Substitutions in an antibody Fv against a Photorhabdus DUF2594 family protein

The target is a DUF2594 family protein from Photorhabdus: MNKIDLISSSDTETLATEVTCLKVLLASILKTMGQAHAGRVVLNLERVIAEMGDEKQARIFENTVQQIKTLYRQ

The starting Fv, numbered sequentially along its heavy (H:) and light (L:) chains, is: VH: QVQLVQSGAEVKKPGASVKVSCKASGYLFKSSAFNWMRQAPGQGLEWMGWILRSNGKTTYADKFQGRVTFTLDTSISTAYMELSRLRSDDTAVYYCARSFDIGPPIPYWGQGTLVTVSS VL: DVVMTQSPLSLPVTLGQPASISCRSSQSLNPDKPDGGVHWYLQKPGQSPQLLIYLVSNRDSGVPDRFSGSGSGTDFTLKISRVEAEDVGVYYCMQTFSTRPTFGQGTKLEIK

Folding the sequences together gives this model.
Amino acid sequence: MNKIDLISSSDTETLATEVTCLKVLLASILKTMGQAHAGRVVLNLERVIAEMGDEKQARIFENTVQQIKTLYRQ
Amino acid sequence: QVQLVQSGAEVKKPGASVKVSCKASGYLFKSSAFNWMRQAPGQGLEWMGWILRSNGKTTYADKFQGRVTFTLDTSISTAYMELSRLRSDDTAVYYCARSFDIGPPIPYWGQGTLVTVSS
Amino acid sequence: DVVMTQSPLSLPVTLGQPASISCRSSQSLNPDKPDGGVHWYLQKPGQSPQLLIYLVSNRDSGVPDRFSGSGSGTDFTLKISRVEAEDVGVYYCMQTFSTRPTFGQGTKLEIK
Repeated sequence: MNKIDLISSSDTETLATEVTCLKVLLASILKTMGQAHAGRVVLNLERVIAEMGDEKQARIFENTVQQIKTLYRQ
Repeated sequence: QVQLVQSGAEVKKPGASVKVSCKASGYLFKSSAFNWMRQAPGQGLEWMGWILRSNGKTTYADKFQGRVTFTLDTSISTAYMELSRLRSDDTAVYYCARSFDIGPPIPYWGQGTLVTVSS
Repeated sequence: DVVMTQSPLSLPVTLGQPASISCRSSQSLNPDKPDGGVHWYLQKPGQSPQLLIYLVSNRDSGVPDRFSGSGSGTDFTLKISRVEAEDVGVYYCMQTFSTRPTFGQGTKLEIK
């Protein structure tokens, strides 16, 4: 029986794949919650992003939110 | 703090044009839309249209098609609404408002700009 | 275009009593996006509209819990459990299921 290692990889390609898996999982959770609650989560995050002072970081967060919204619609 | 600050009140004669500015603060999403609404004295809110931050594409409500132009200067996070061939029934408070995408609620509203059109 | 019809258009209420505002859409609403839906705004005298309720039932930040929203299909309701003096103004419903948002006509709430 393999021990489950929850420590994230330092390898960039493996990390990118793990992040993609998490985005798909998050979209699935949002679908299960129903539209009103999912929309609440998304709008709250969008408001947090709008208040971010670091523009480069905010752009990365925005892209991530848009990807999750796209997955939600699928 | 996310804010929308509009230009000051204007008094115009019939036949003139007016240009209202709307400066946004905070991080401006690529998917953002700047919406324009107006409200005549004692009347309800009327949607005039929007402009997309990402590409400058516009949608105008049919009533205003041909008289209104929306523009956006992304370098200073400022949207503009220009309404031409003004009539007395264009007297209203004009609001800009920002949404994060087409379709979501519109959480951020400017303070409004009173445009008075009188002889 | 989706037409939003509010009733009543004028709502005089005794201070401390409940109030209810109805909004009906011309089409059954079917959101393509998680943030599309029916929303409620309050415009207090001399102020810009402010978001109260979004996506039918979610209170915006800082909105008192005496405000609640409900509804489905074509019928939506805003309720105020106990009206206070600061609740005076015009209430608008708005839909964002289409690319062209539309507002109801407004309901003027007054203390009688």

Every binding outcome here is a prediction drawn from a modeled interface, so structures and results alike are computed rather than measured.

The first mutant is L:L29Y in CDR-L1, where the leucine has no consistent contact with the target. The result is a predicted gain. The tyrosine forms a hydrogen bond with target Q35, probably helped by its longer reach and polar tip. This mutant becomes the incumbent, the design on which further substitutions are made.

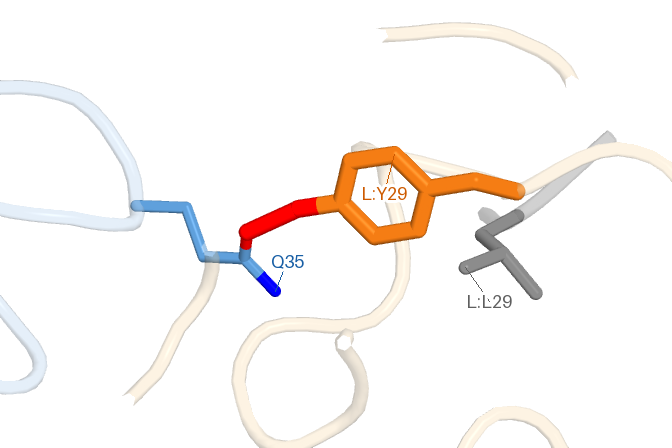
L:L29Y beside target Q35, with the old side chain in gray, the new one in orange and the target in blue. Only one of the repeated predictions is pictured each time, with dashes for its possible hydrogen bonds; the discussion ignores those that don't recur across predictions.

H:Y108D replaces a CDR-H3 tyrosine that only grazes target R47 and A50. The substitution is predicted to be tolerated, with about the same rank, and the incumbent stays. The aspartate finds no lasting partner, which suggests that the ring contributes little and that an acid near an arginine need not pair with it.

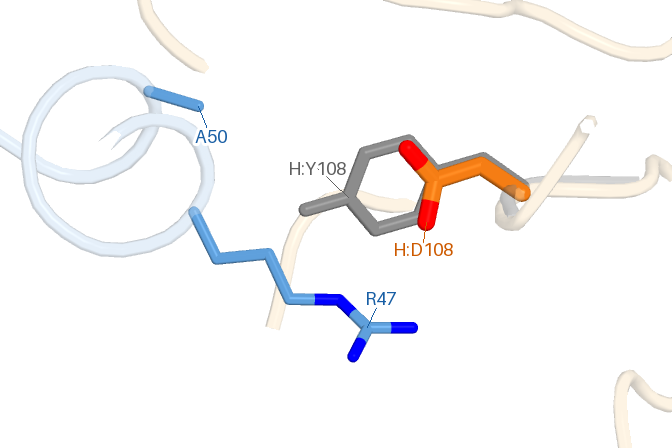
H:Y108D with target R47 and A50.

In CDR-H1, H:F29L changes a phenylalanine that rests against target E46, I49, A50 and E62. This mutant ranks lower and is set aside. Leucine touches the same residues, but may fill the space less well than a broad, flat ring. Elsewhere H:S31 gains a hydrogen bond to target E46, while L:P34 and L:D35 lose their contacts with target R73.

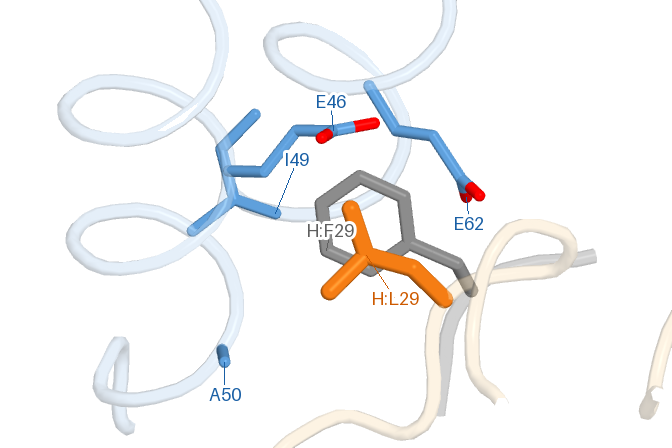
H:F29L among target E46, I49, A50 and E62.

L:D60E lengthens a CDR-L2 aspartate that forms a salt bridge with target R47. The mutant is predicted to bind worse, so the aspartate remains. Glutamate makes the same bridge, and the contacts do not explain the loss.

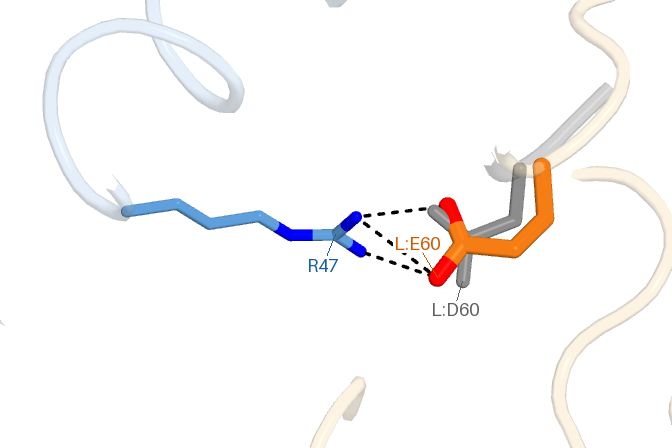
L:D60E next to target R47.

Also in CDR-L2, L:N58D alters an asparagine that hydrogen-bonds to the backbone of target A36 and lies against A36 and R40. By the model, this mutant is less likely to bind, and it is dropped. Aspartate gains a salt bridge with R40 but loses the contacts with A36. An amide can donate a hydrogen bond to a backbone carbonyl and a carboxylate cannot, so the new charge pair probably replaces something more valuable.

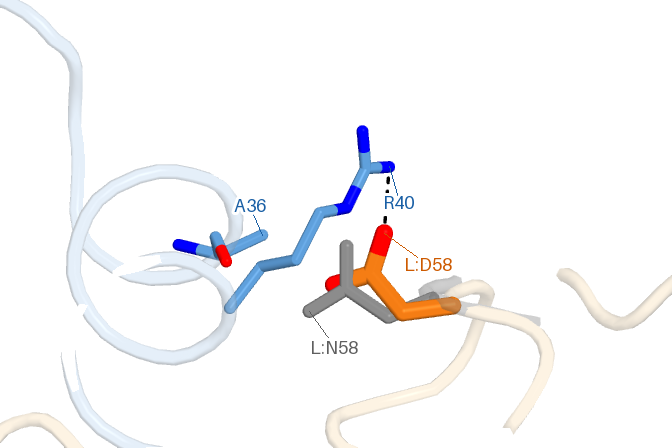
L:N58D with target A36 and R40.

H:Y27N removes a CDR-H1 ring that spreads across target I49, A50, E55, A58, R59 and E62. The tyrosine also hydrogen-bonds to E62 and, backbone to backbone, to A50. The rank is essentially unchanged, and the incumbent is kept. Asparagine preserves the backbone bond and adds hydrogen bonds to target R59 and the backbone of I49, A50 and M52. These polar contacts seem to offset the lost packing.

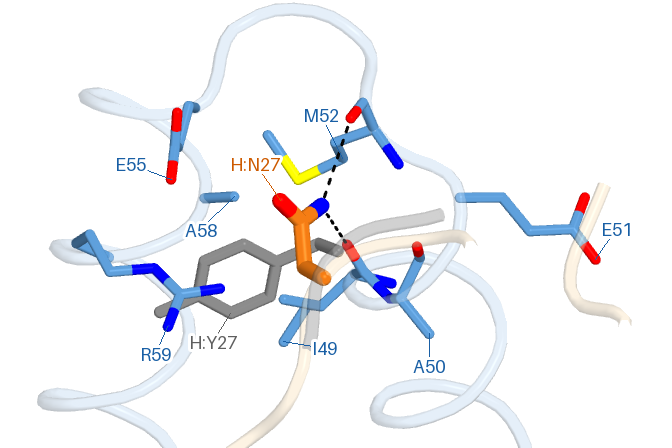
H:Y27N with target I49, A50, E51, M52, E55, A58 and R59.

L:P34Q and L:D35G come together in CDR-L1, where the proline leans on target Y72 and R73 and the aspartate forms a salt bridge with R73. The predicted loss is large, and neither is kept. The model cannot place this mutant on the target reliably, so there are no new contacts to read. Removing a rigid proline while adding a flexible glycine may loosen the loop, though the two effects cannot be separated.

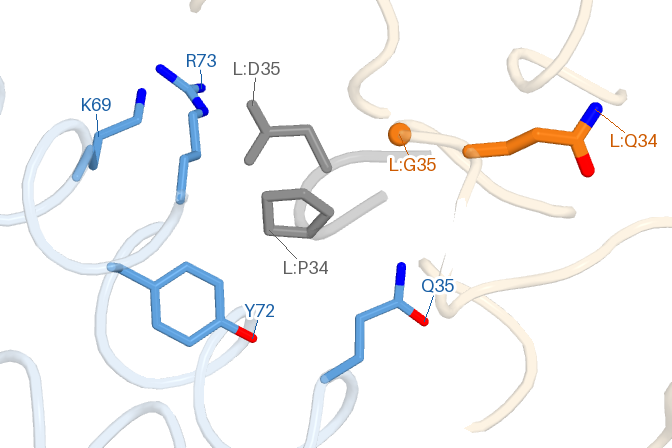
L:P34Q and L:D35G laid onto the earlier design's pose, with target Q35, K69, Y72 and R73.

H:P104Q changes a CDR-H3 proline that has no regular partner on the target. The substitution is predicted to be advantageous and joins L:L29Y in the incumbent. Glutamine hydrogen-bonds to both target E46 and K69. Its amide can donate to the acid and accept from the amine, which likely suits a spot between opposite charges.

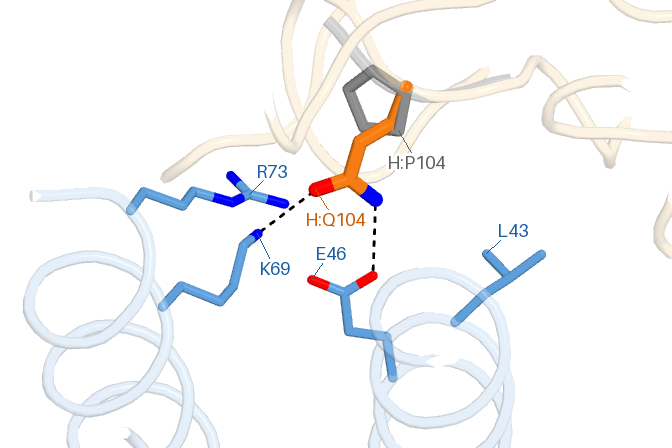
H:P104Q with target L43, E46, K69 and R73.

In CDR-H2, H:N55D puts a charge on a residue that makes no sustained contact with the target. The prediction is neutral, and the asparagine stays. Aspartate makes no such contact either, so the position is probably too far from the target for this change to matter.

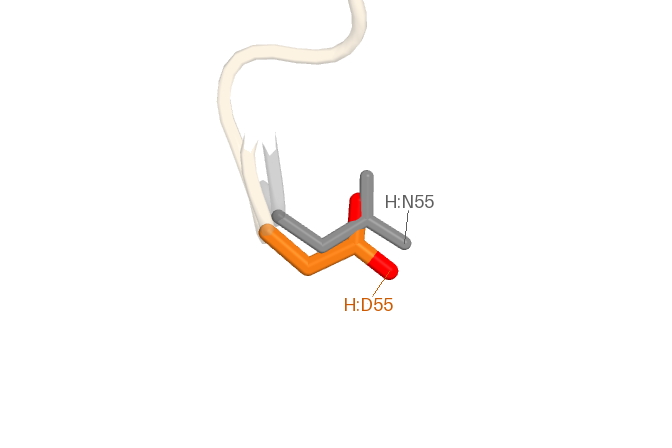
H:N55D, with no target residue close enough to be drawn.

H:F100Y and H:P107Q are paired in CDR-H3. The phenylalanine sits against target L43, E46, R47 and A50, while the proline just brushes R47. The mutant ranks far lower and is discarded. Tyrosine keeps the same neighbors and glutamine adds a hydrogen bond to R47, but H:V2 loses its contact with target A50 and H:Y27 loses its backbone bond there. Fitting the hydroxyl or freeing the loop from proline may shift the heavy chain, and neither substitution can be blamed alone.

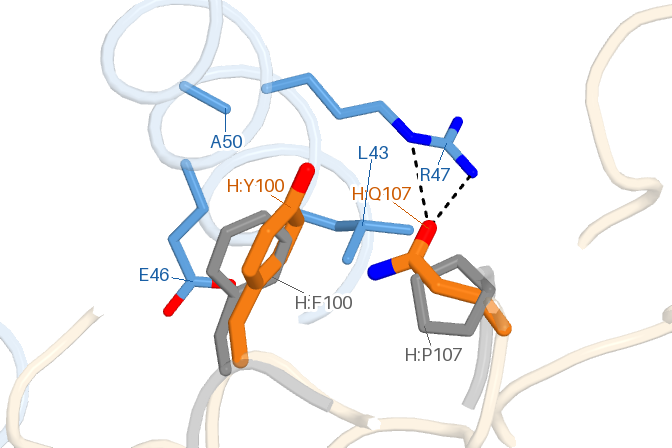
H:F100Y and H:P107Q with target L43, E46, R47 and A50.

Another double mutant combines L:S57R with L:N58D in CDR-L2. The serine scarcely reaches target A36, and the asparagine has its bond to the A36 backbone and its contacts with A36 and R40. The pair is predicted to be severely damaging and is not carried forward. Arginine hydrogen-bonds to target H37, and aspartate again trades A36 for a salt bridge with R40. The bonds from H:Q104 to target K69 and from L:G36 to target Q35 also disappear. Since L:N58D alone costs less in an earlier incumbent, the arginine may add to the harm.

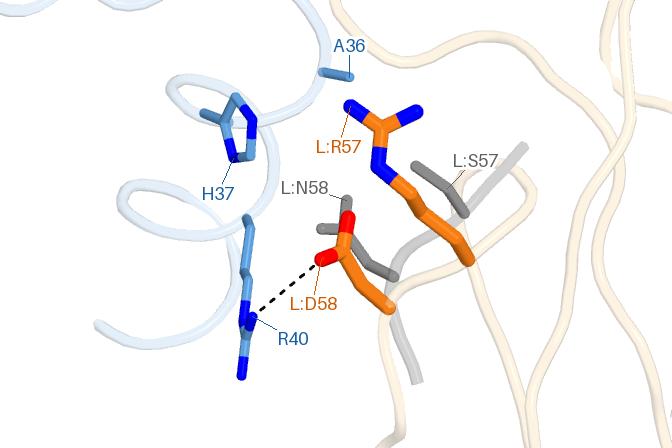
L:S57R and L:N58D with target A36, H37 and R40.

L:D35F in CDR-L1 is made together with L:R59D in CDR-L2. In the incumbent, L:D35 simply lies against target R73, and L:R59 has no stable contact. This mutant is predicted to bind better, and both substitutions enter the incumbent. The phenylalanine settles against target A38, G39, V42, K69 and Y72, while the backbone of L:D59 and the neighboring L:N58 each gain a hydrogen bond to target R40. A ring plausibly suits that largely nonpolar patch better than an acid does, and removing a positive charge near R40 may also help. Neither substitution is tested alone, so the credit stays with the pair.

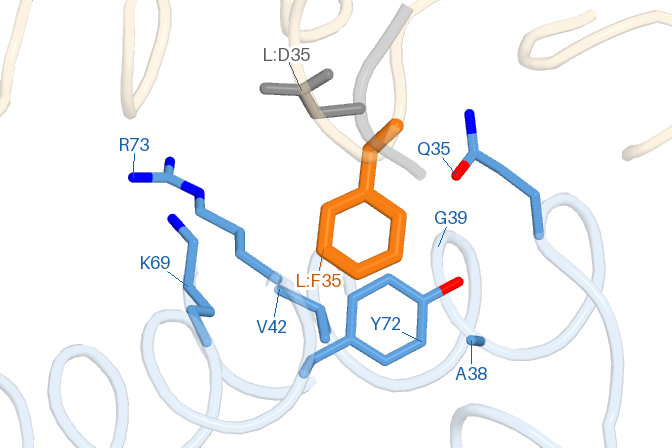
L:D35F with target Q35, A38, G39, V42, K69, Y72 and R73.

H:F29Y adds a hydroxyl to the CDR-H1 ring that contacts target E46, I49, A50 and E62. By the model, the mutant is much less likely to bind, and phenylalanine is retained. Tyrosine loses A50, and H:Q104 loses its hydrogen bonds to target E46 and K69. The hydroxyl may force the ring to move and disturb its neighbors. Taken with the leucine result, this suggests a site closely matched to phenylalanine.

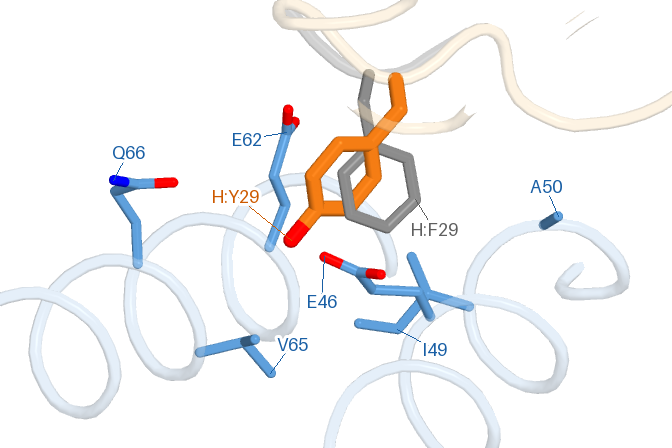
H:F29Y with target E46, I49, A50, E62, V65 and Q66.

L:Y54Q replaces a framework tyrosine that lies along target R40 and L43. A large predicted loss follows, and the incumbent stands. Glutamine keeps L43 but loses R40. In addition, H:F100 comes away from target L43, and L:F35 from target A38 and Y72. The ring probably offers a flat surface for the arginine and leucine that a flexible amide cannot supply, even though it sits outside the CDRs.

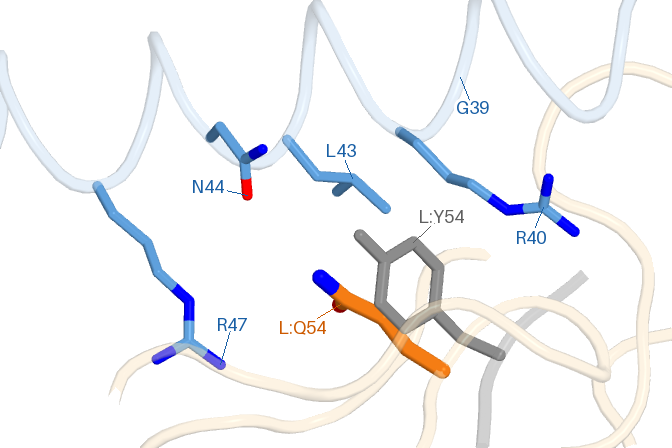
L:Y54Q with target G39, R40, L43, N44 and R47.

H:F100L exchanges the CDR-H3 ring that meets target L43, E46, R47 and A50 for a smaller, branched side chain. The mutant is predicted to bind far worse and is rejected. Leucine reaches only E46 and R47. H:Q104 gives up target E46 and K69 for G39 and L43, and H:D101 ends up close to the like charge of E46. The full span of the ring appears to hold the loop in position.

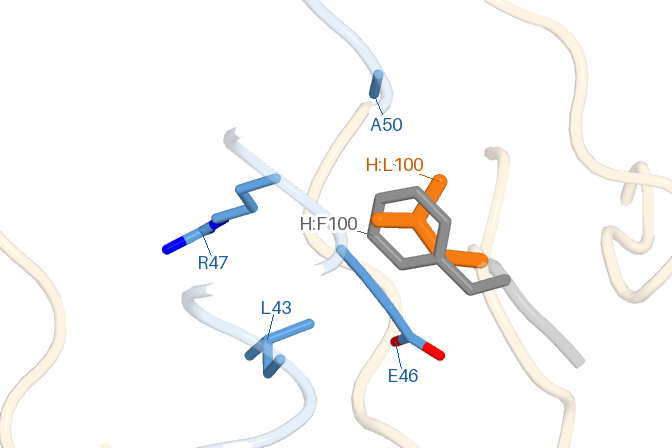
H:F100L with target L43, E46, R47 and A50.

In CDR-L2, L:L55N puts a polar residue in place of a leucine that covers target A36 and G39. It ranks lower, so leucine stays. Asparagine only skims target Q35, A36 and G39, and L:F35 loses contact with target A38, G39 and V42. Alanine and glycine offer no side-chain partner for an amide, which may be why a nonpolar residue fares better here.

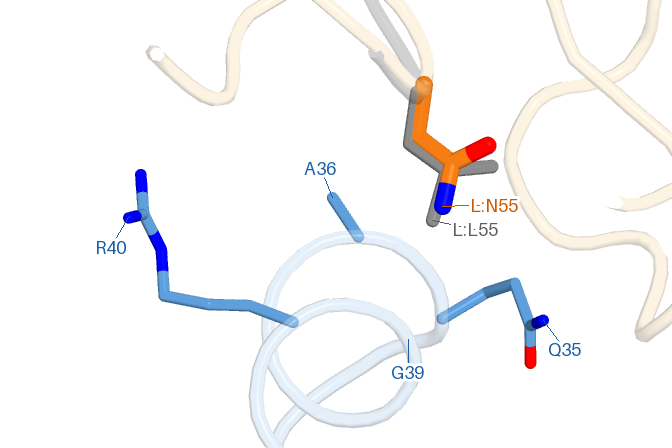
L:L55N with target Q35, A36, G39 and R40.

H:K30A in CDR-H1 is combined with H:F100M in CDR-H3. The lysine bonds to target E62 through its backbone, and the phenylalanine spans target L43, E46, R47 and A50. The combination is predicted to be strongly damaging and is not adopted. Alanine keeps the backbone bond, whereas methionine loses L43 and A50, and H:Q104 again loses its bonds to target E46 and K69. The resemblance to H:F100L points toward the missing ring, although a cost from H:K30A cannot be excluded.

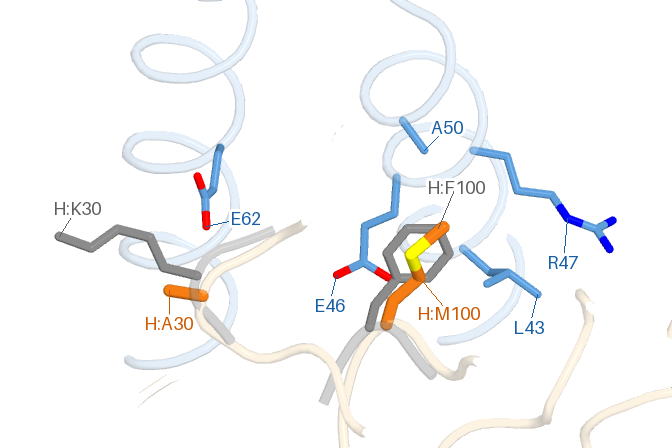
H:K30A and H:F100M with target L43, E46, R47, A50 and E62.

The best design of the series carries H:P104Q, L:L29Y, L:D35F and L:R59D. It ranks far higher than the start, and its interface is modeled with confidence. Its sequence is: VH: QVQLVQSGAEVKKPGASVKVSCKASGYLFKSSAFNWMRQAPGQGLEWMGWILRSNGKTTYADKFQGRVTFTLDTSISTAYMELSRLRSDDTAVYYCARSFDIGQPIPYWGQGTLVTVSS VL: DVVMTQSPLSLPVTLGQPASISCRSSQSYNPDKPFGGVHWYLQKPGQSPQLLIYLVSNDDSGVPDRFSGSGSGTDFTLKISRVEAEDVGVYYCMQTFSTRPTFGQGTKLEIK

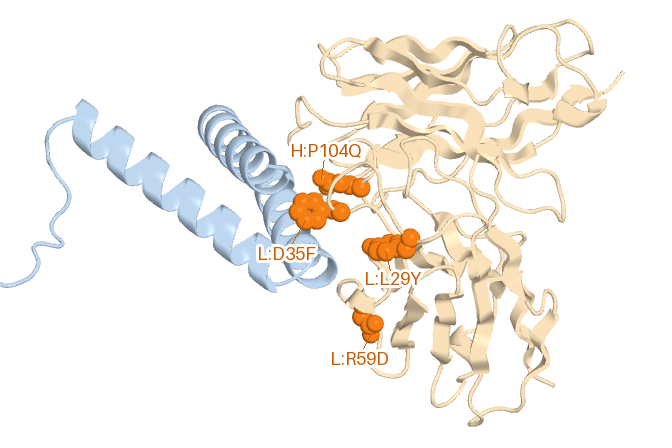
The whole final complex, with the target in pale blue, the binder in pale orange and the side chains that differ from the start as orange spheres.

On this helical surface, the predictions favor well-fitted aromatic rings: phenylalanine at H:100 over target L43, E46, R47 and A50, phenylalanine at H:29 beside target I49 and A50, and tyrosine at L:54 against target R40 and L43. Leucine at L:55 extends the nonpolar contact across target A36 and G39. Phenylalanine at L:35, favored together with aspartate at L:59, covers the patch around target V42 and Y72, next to the retained L:P34.

Among polar residues, the predictions favor glutamine at H:104 between target E46 and K69, asparagine at L:58 for the target A36 backbone, and aspartate at L:60 for target R47. Tyrosine is preferred to leucine at L:29, although its bond to target Q35 is not a steady feature of the final model. There is more freedom at H:27, H:55 and H:108, each of which tolerates the substitution tried.

The changes to avoid, by the model, are shrinking the key rings, adding a hydroxyl at H:29, making L:55 polar, lengthening L:D60, and trading the backbone bond of L:N58 for a salt bridge. The paired changes L:P34Q with L:D35G and H:F100Y with H:P107Q are also strongly disfavored. The predicted gains all come from positions that have little contact beforehand and acquire some while the central rings stay in place.